The target was a DUF4240 domain-containing protein from Glutamicibacter, or possibly one domain of it: MEQGQFWDIISRSLEVSDGSIERQAAELEDILADLPPVQVASFNARFVSKNLELYSWELWGAAYVLYGGCSDDCFEYLRSWVVGQGQDYFKAVQRDPHTLDNGRLSFAFESDEAEWLSYVGEDAYLRASDGRDLYEDYPQSPSTIAVGEPSGTAWDEETVESLFPDLSPLP

The starting binder was this nanobody: QVQLQESGGGLVQAGGSLRLSCAASGSVISSAVTTWYRQAPGKQREWVATMFSDGGTNYASSVEGRFTLSRDNAKNTVYLQMNSLKPEDTAVYYCNLWIDFLEYWGQGTQVTVSS

Co-folded model of the target and the binder:
């Protein structure tokens, strides 16, 4: 799947979401389920790869300050949400983690639906392939092999807020 | 390092048949997901058919009932039998192979269907 097509699919799903992760995930699944199974797998590989491009201590530190803590799972779901916001927001956050605090984020992680974007590819593949399993057919996409330490320099919980003086905890 | 070579393309009259071959280096076809794509001049590349590692198949609606996938694991080759060819089937046909977390492409074979 070409990068332009990937971001076009993301943008289409975002346009109908009205700020709801659940609505975006449902629309994304419907779009993907109409594709050939191989294209669903290719989309999922790009989605996971873009999620991992955001796997940095700096972005995790910003998330930690904004949420008053951020587990591994919280950080994974945040990264998926950032990918779901489209290419421009993804690039802005990648360049400057302060971009997270732009008024969109306050509702992203208060509900059980935060993880739904991370599973859309698997659910869509099941539908598109008439009951096949994504990771049995396409085991261990290149973007999920051996997830190591985050990029950059690890921070200390006691001092991380001082690294982000312009960020305030979300209400 | 898997290399793919498509063959079997050519010029054929409408209603005719061709058999495309996708030969892979190494003994990988039985473990791979093999896909045929095609690209007509000035158009985006379109999915044609997929063979899963378990031998299951899936076809684009535009070719279903006319095109058939098969494989020969001993020759490490997947075949696309194309029957009842139409001028709309004119394209470069590409073999794609997904195995061991990697995606491989052939260079393509030209199919031309004259009216």
């Amino acid at each position: 799947m070409e990068q332009g097509q990937f971001w076009d699919i993301i943008s289409r799903s975002l346009e109908v979401s009205d700020g709801s992760i659940e609505r975006q995930a449902a629309e994304l699944e419907d779009i993907l389920a109409d594709l050939p199974p191989v294209q669903v797998a290719s989309f999922n590989a790009r989605f996971v790869s873009k999620n991992l491009e955001l796997y940095s201590w700096e972005l995790w530190g910003a998330a930690y300050v904004l949420y008053g803590g951020c587990s591994d799972d919280c950080f994974e779901y945040l990264r998926s949400w950032v990918v779901g916001q489209g290419q421009d927001y993804f690039k802005a956050v990648q360049r400057d983690p302060h971009t997270l605090d732009n008024g969109r984020l306050s509702f992203a992680f208060e509900s059980d639906e935060a993880e739904w974007l991370s599973y859309v590819g698997e659910d869509a593949y099941l539908r598109a392939s008439d009951g096949r399993d994504l990771y049995e057919d396409y085991p261990q996409s290149p973007s999920t092999i051996a997830v190591g330490e985050p990029s950059g320099t690890a921070w200390d919980e006691e001092t991380v807020e001082s690294l982000f003086p312009d960020l305030s905890p979300l209400p | 390092q898997v290399q793919l070579q498509e063959s079997g393309g050519g010029l054929v009259q409408a209603g005719g048949s061709l058999r495309l071959s996708c030969a892979a280096s190494g003994s990988v076809i039985s473990s791979a997901v093999t896909t045929w794509y095609r690209q007509a001049p000035g158009k985006q590349r379109e999915w044609v058919a997929t063979m899963f590692s378990d031998g299951g198949t899936n076809y684009a609606s535009s070719v279903e009932g006319r095109f058939t996938l098969s494989r020969d694991n001993a020759k490490n080759t997947v075949y696309l039998q194309m029957n009842s060819l139409k001028p709309e089937d004119t394209a470069v046909y590409y073999c794609n192979l997904w195995i061991d977390f990697l995606e491989y492409w052939g260079q393509g074979t030209q199919v031309t269907v004259s009216s």

The site joined two stretches of the target: one from Pro36 to Ala45, largely helical, and one of helix and loop around Arg132, Asp137, Tyr138 and Pro142. Numbering runs sequentially along each chain, without an antibody scheme. Every structure and binding outcome here was computed, not measured.

## Position 52

The first variant had glutamate in place of the binder's Phe52, a CDR2 residue lying against target Arg132 and Asp137. Set against the starting design, its predicted binding was inferior. No reliable pose emerged. Glutamate might have paired with the arginine, but losing the ring and bringing a negative charge near Asp137 probably cost more.

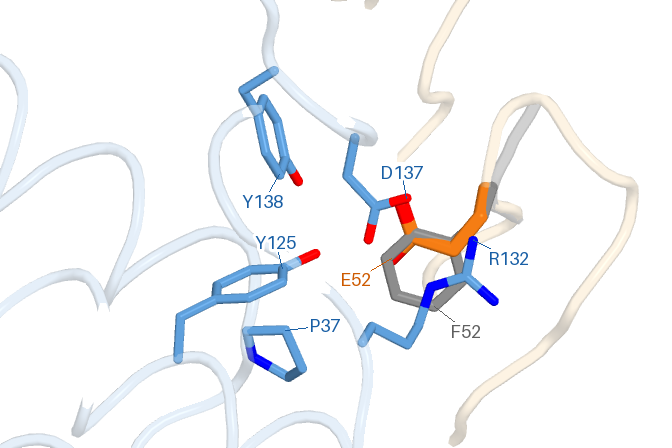
Glutamate at 52 overlaid on the earlier pose near Arg132 and Asp137, with the old side chain gray, the new orange and target residues blue. Only one of the repeated predictions is pictured each time, with dashes for its possible hydrogen bonds; some don't hold up in repeat predictions, and the text doesn't count them.

## Positions 98 and 101

In CDR3, isoleucine replaced Trp98, which touched target Ala41, Ser42, Ala45 and Tyr138, and tyrosine replaced Phe101, which touched Gln140, Ser141, Pro142 and Ile145. What followed was a predicted impairment. The complex was uncertain, and either mutation could have been responsible.

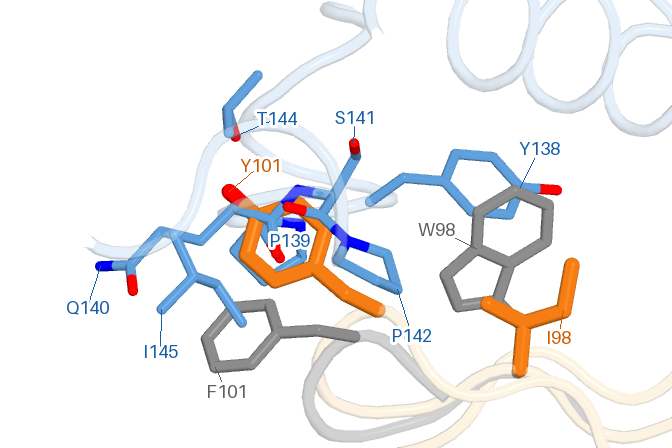
Tyr101 and Ile98 overlaid on the earlier pose, with target Tyr138 to Pro142.

## Positions 33 and 52

Glutamate at 52 returned, with threonine in place of CDR1's Val33, which rested on target Tyr138. The modelled result was a loss relative to the working design, still the original. No pose was dependable, and the glutamate alone might explain that.

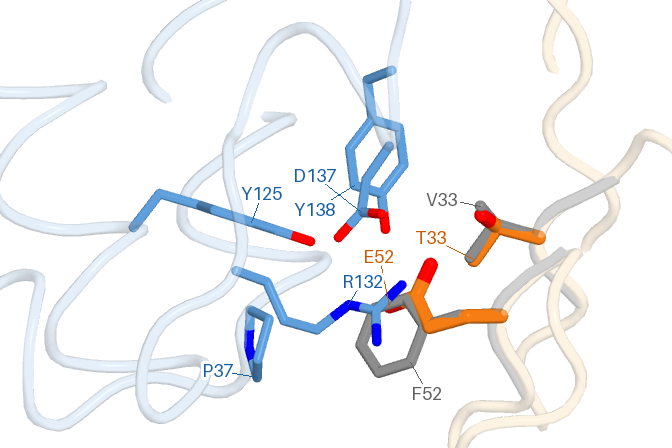
Glu52 and Thr33 overlaid on the earlier pose, with target Arg132, Asp137 and Tyr138.

## Positions 54 and 101

Asparagine replaced CDR2's Asp54, the salt-bridge partner of target Arg132, and histidine replaced Phe101 beside target Pro142. Predicted binding was far inferior. The binder could not be placed reliably. A charge pair and a hydrophobic ring had gone together, so their costs were inseparable.

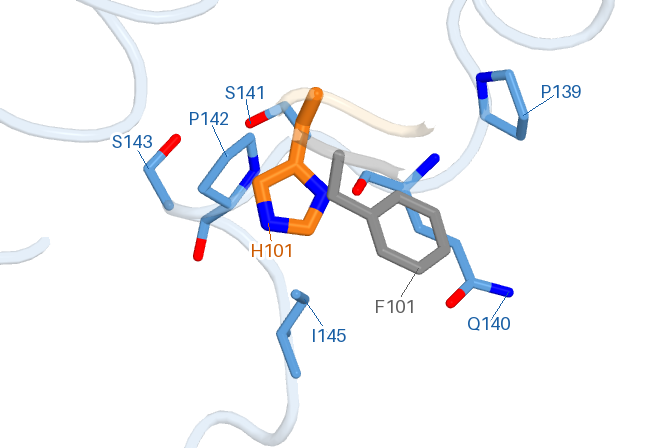
His101 overlaid on the earlier pose near target Gln140, Pro142 and Ile145.

## Positions 35 and 101

Histidine at 101 came next with glycine in place of CDR1's Thr35, which grazed target Val38. Predicted binding was impaired. The pose was again unresolved; the more polar ring or a loosened backbone could have contributed.

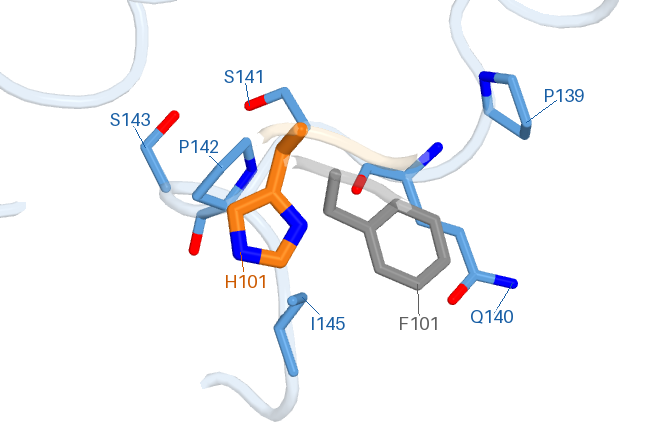
His101 overlaid on the earlier pose beside target Ser141, Pro142 and Ile145.

## Positions 52 and 101

Tyrosine replaced Phe52, against target Arg132 and Asp137, and tryptophan replaced Phe101, against the Gln140 to Ile145 stretch. The result was a large predicted gain, and this became the working design.

Tyr52 kept both neighbours, while Trp101 leaned on Gln140. An added hydroxyl and a broader ring may suit these partly polar surfaces, but the contacts did not explain the gain, and neither mutation could claim it alone.

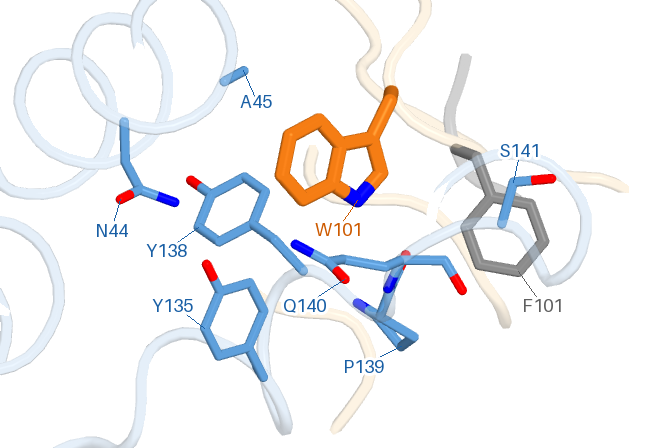
Tryptophan at 101 among target Ala45, Tyr138, Gln140 and Ser141.

## Position 54

Glutamine went in place of Asp54, which paired with target Arg132 but also sat near the like-charged Asp137. Against the new working design, predicted binding was far inferior. No trustworthy pose remained, suggesting that the salt bridge outweighed any repulsion.

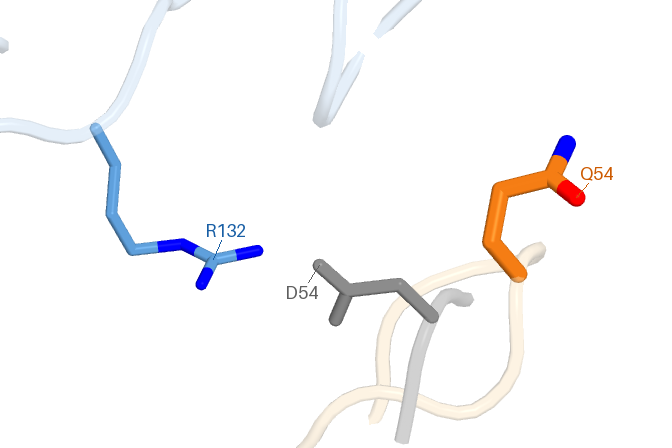
Glutamine at 54 with target Arg132.

## Position 35

The binder received phenylalanine in place of Thr35, at the edge of target Val38. A severe predicted impairment followed. Its placement was uncertain, perhaps because a light contact did not mean room for a ring.

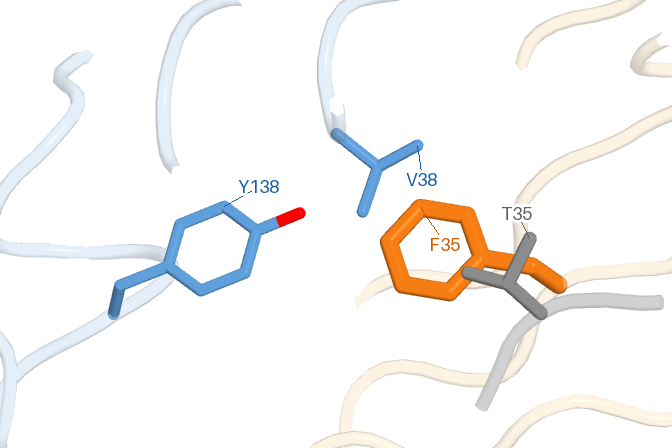
Phenylalanine at 35 with target Val38 and Tyr138.

## Position 54 again

Tyrosine took the place of Asp54, opposite target Arg132. The computed result was a large loss. There was no convincing pose. Aromatic rings can stack on arginine, but that apparently could not replace the charge pair.

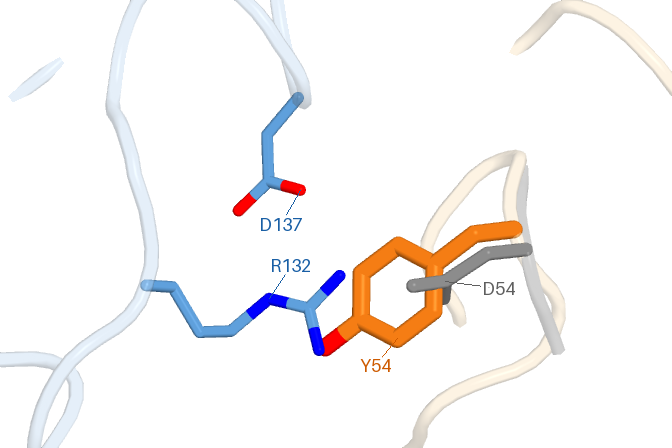
Tyrosine at 54 overlaid on the earlier pose near target Arg132 and Asp137.

## Position 52 again

Glutamate replaced Tyr52, which lay against target Arg132 and Asp137. Modelled binding was far inferior. The binder adopted a different pose, with Glu52 touching and hydrogen-bonding to target Gln3, near the like-charged Glu2. The ring seemed to help hold the original arrangement.

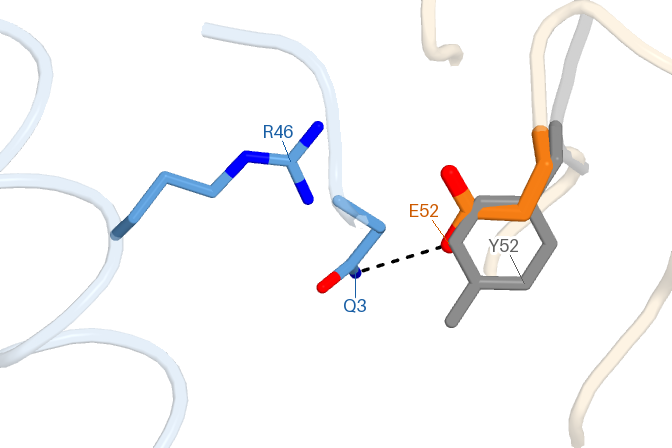
Glutamate at 52 with target Gln3 and Arg46, the old binder laid onto the new pose.

## Positions 35 and 54

Valine replaced Thr35, which brushed target Val38, and glutamate replaced Asp54, the partner of target Arg132. Predicted binding was severely impaired.

Yet Val35 now rested on Val38, and Glu54 kept the salt bridge, still near Asp137. The binder's Trp101 even gained contacts with target Leu134 and Tyr138, including a hydrogen bond to the latter's backbone. These contacts did not explain the loss, and neither mutation was isolated.

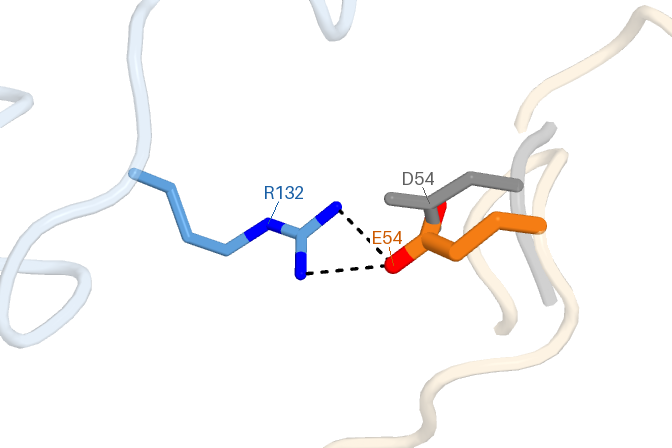
Glutamate at 54 beside target Arg132.

## An aromatic ring at 54

Phenylalanine went in place of Asp54, facing target Arg132. The result was a large predicted loss. As with tyrosine, no pose was secure, presumably because a bulky, neutral ring could not supply the salt bridge.

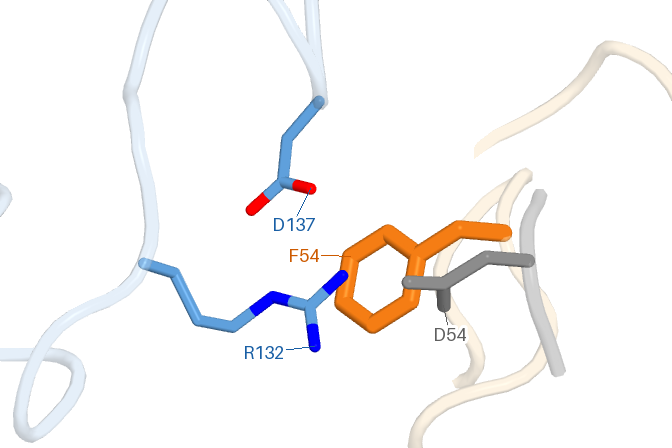
Phenylalanine at 54 overlaid on the earlier pose near target Arg132 and Asp137.

## Positions 52 and 101 again

Lysine replaced Tyr52, beside target Arg132 and Asp137, and tyrosine replaced Trp101, on target Gln140. Computed binding was far inferior to the working design's. The complex was unresolved. Lysine might have been repelled by Arg132, although the smaller ring at 101 could also have mattered.

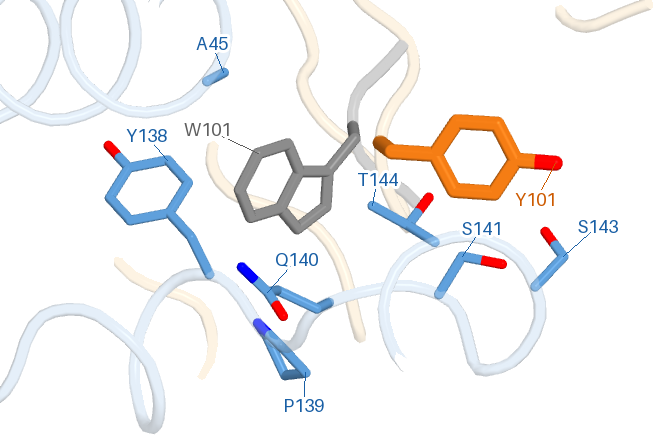
Tyr101 overlaid on the earlier pose near target Tyr138, Gln140 and Ser141.

## Positions 50 and 52

Aspartate replaced CDR2's Thr50, which just reached target Val38, and glutamine replaced Tyr52, against Arg132 and Asp137. A major predicted impairment followed. No pose was credible. Putting a charge beside a hydrophobic valine and removing the ring were both plausible causes.

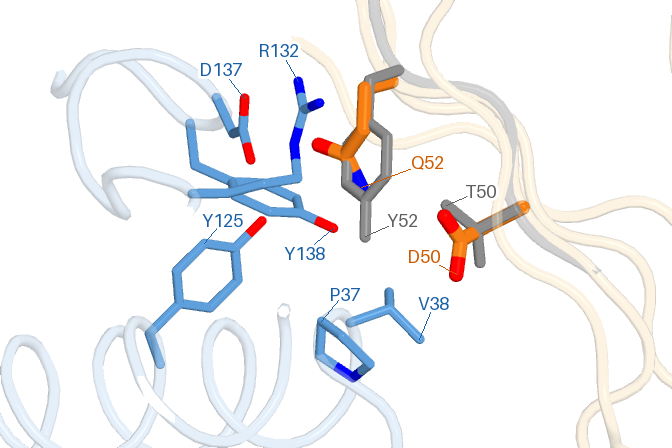
Gln52 and Asp50 overlaid on the earlier pose, with target Val38, Arg132 and Asp137.

## Position 98

Leucine took the place of Trp98, which in the working design touched target Ala41, Ser42 and Tyr138. The modelled result was a large loss. The binder had no settled position, probably because leucine was too small to span the helix and the tyrosine.

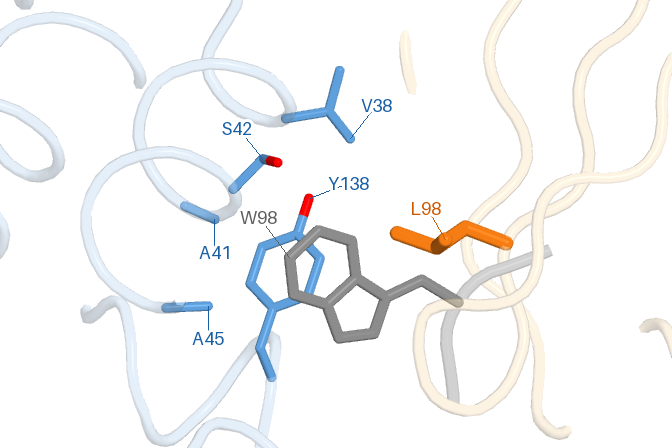
Leucine at 98 with target Ala41, Ser42, Ala45 and Tyr138.

## Position 58

Valine went in place of CDR2's Asn58, which lightly touched target Pro37. Predicted binding was superior, and this became the working design, retaining Tyr52 and Trp101. Val58 made no consistent contact with the target, so the contacts left the gain unexplained. Valine favors beta strands and may have steadied the binder itself.

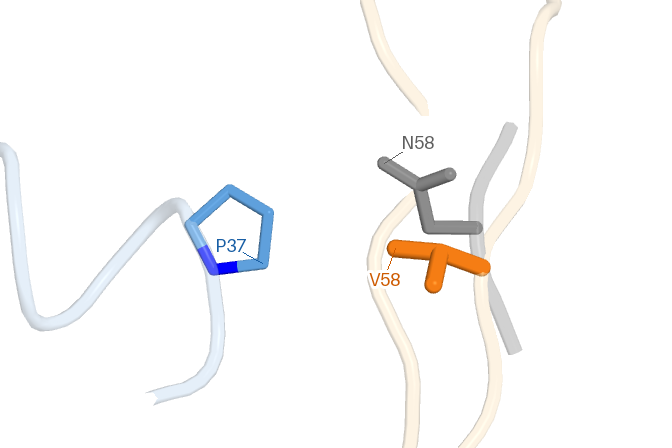
Valine at 58 with target Pro37.

## Position 33

The binder received tyrosine in place of Val33, against target Tyr138. What followed was a severe predicted impairment. No firm pose emerged; the ring may have crowded a space that valine already filled.

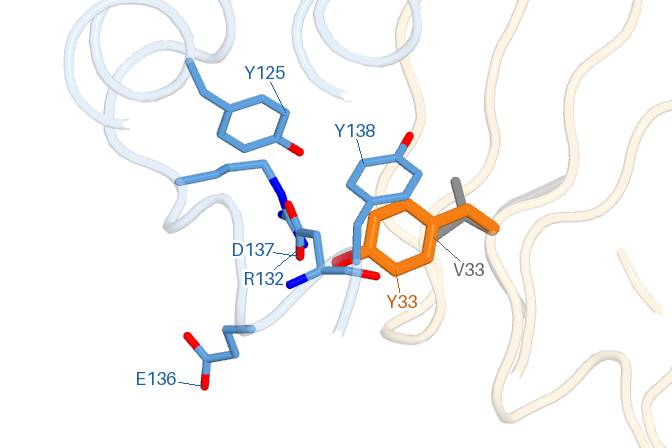
Tyrosine at 33 overlaid on the earlier pose near target Arg132, Asp137 and Tyr138.

## Position 98 again

Phenylalanine replaced Trp98, which now touched target Ala41, Ser42, Ala45 and Tyr138. The result was a large predicted loss. Phe98 kept three of these neighbours but lost Ala45, while the binder's Trp101 picked up target Asn44, Ala45 and Leu134. That rearrangement apparently could not make up for tryptophan's broader surface.

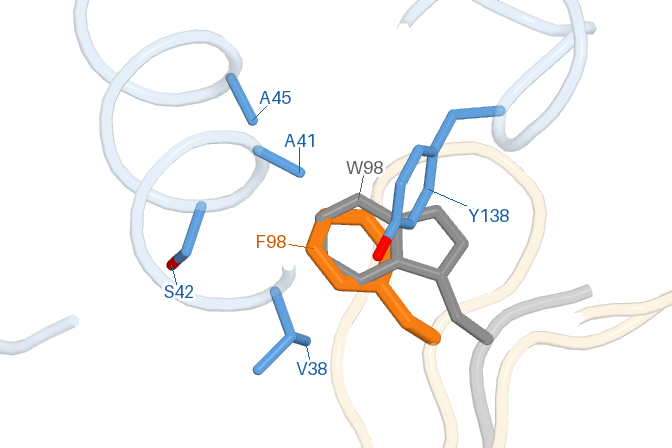
Phenylalanine at 98 with target Ala41, Ser42, Ala45 and Tyr138.

## What the predictions favor

The best design carried Tyr52, Val58 and Trp101, and was predicted to bind far better than the start, with a confidently modelled interface: QVQLQESGGGLVQAGGSLRLSCAASGSVISSAVTTWYRQAPGKQREWVATMYSDGGTVYASSVEGRFTLSRDNAKNTVYLQMNSLKPEDTAVYYCNLWIDWLEYWGQGTQVTVSS

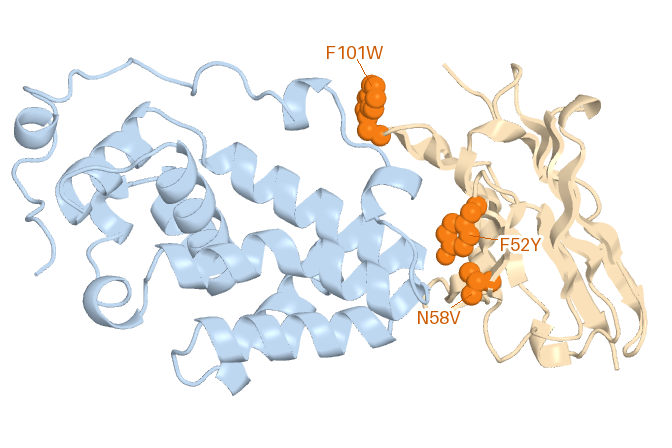
The final complex, with the target pale blue, the binder pale orange and the changed side chains as orange spheres.

The predictions favor broad aromatic side chains on the binder: tryptophan at 98 across target Ala41, Ser42, Ala45 and Tyr138, and the pairing of Tyr52, on Arg132 and Asp137, with Trp101, which in the final model touched Gln140, Ser141 and Pro142. They favor aspartate at 54 for the salt bridge to Arg132, compact Val33 against Tyr138, and valine at 58, for reasons that remained unclear. Framework Trp47 rested on target Pro36 but was never varied.

The models argue against shrinking 98, adding bulky rings at 33 or 35, neutralizing 54, or exchanging the ring at 52 for a charged or polar chain. Glutamate at 54 and histidine or tyrosine at 101 appeared only alongside other mutations, so the case against them is weaker. Throughout, extra contacts alone did not ensure better predicted binding.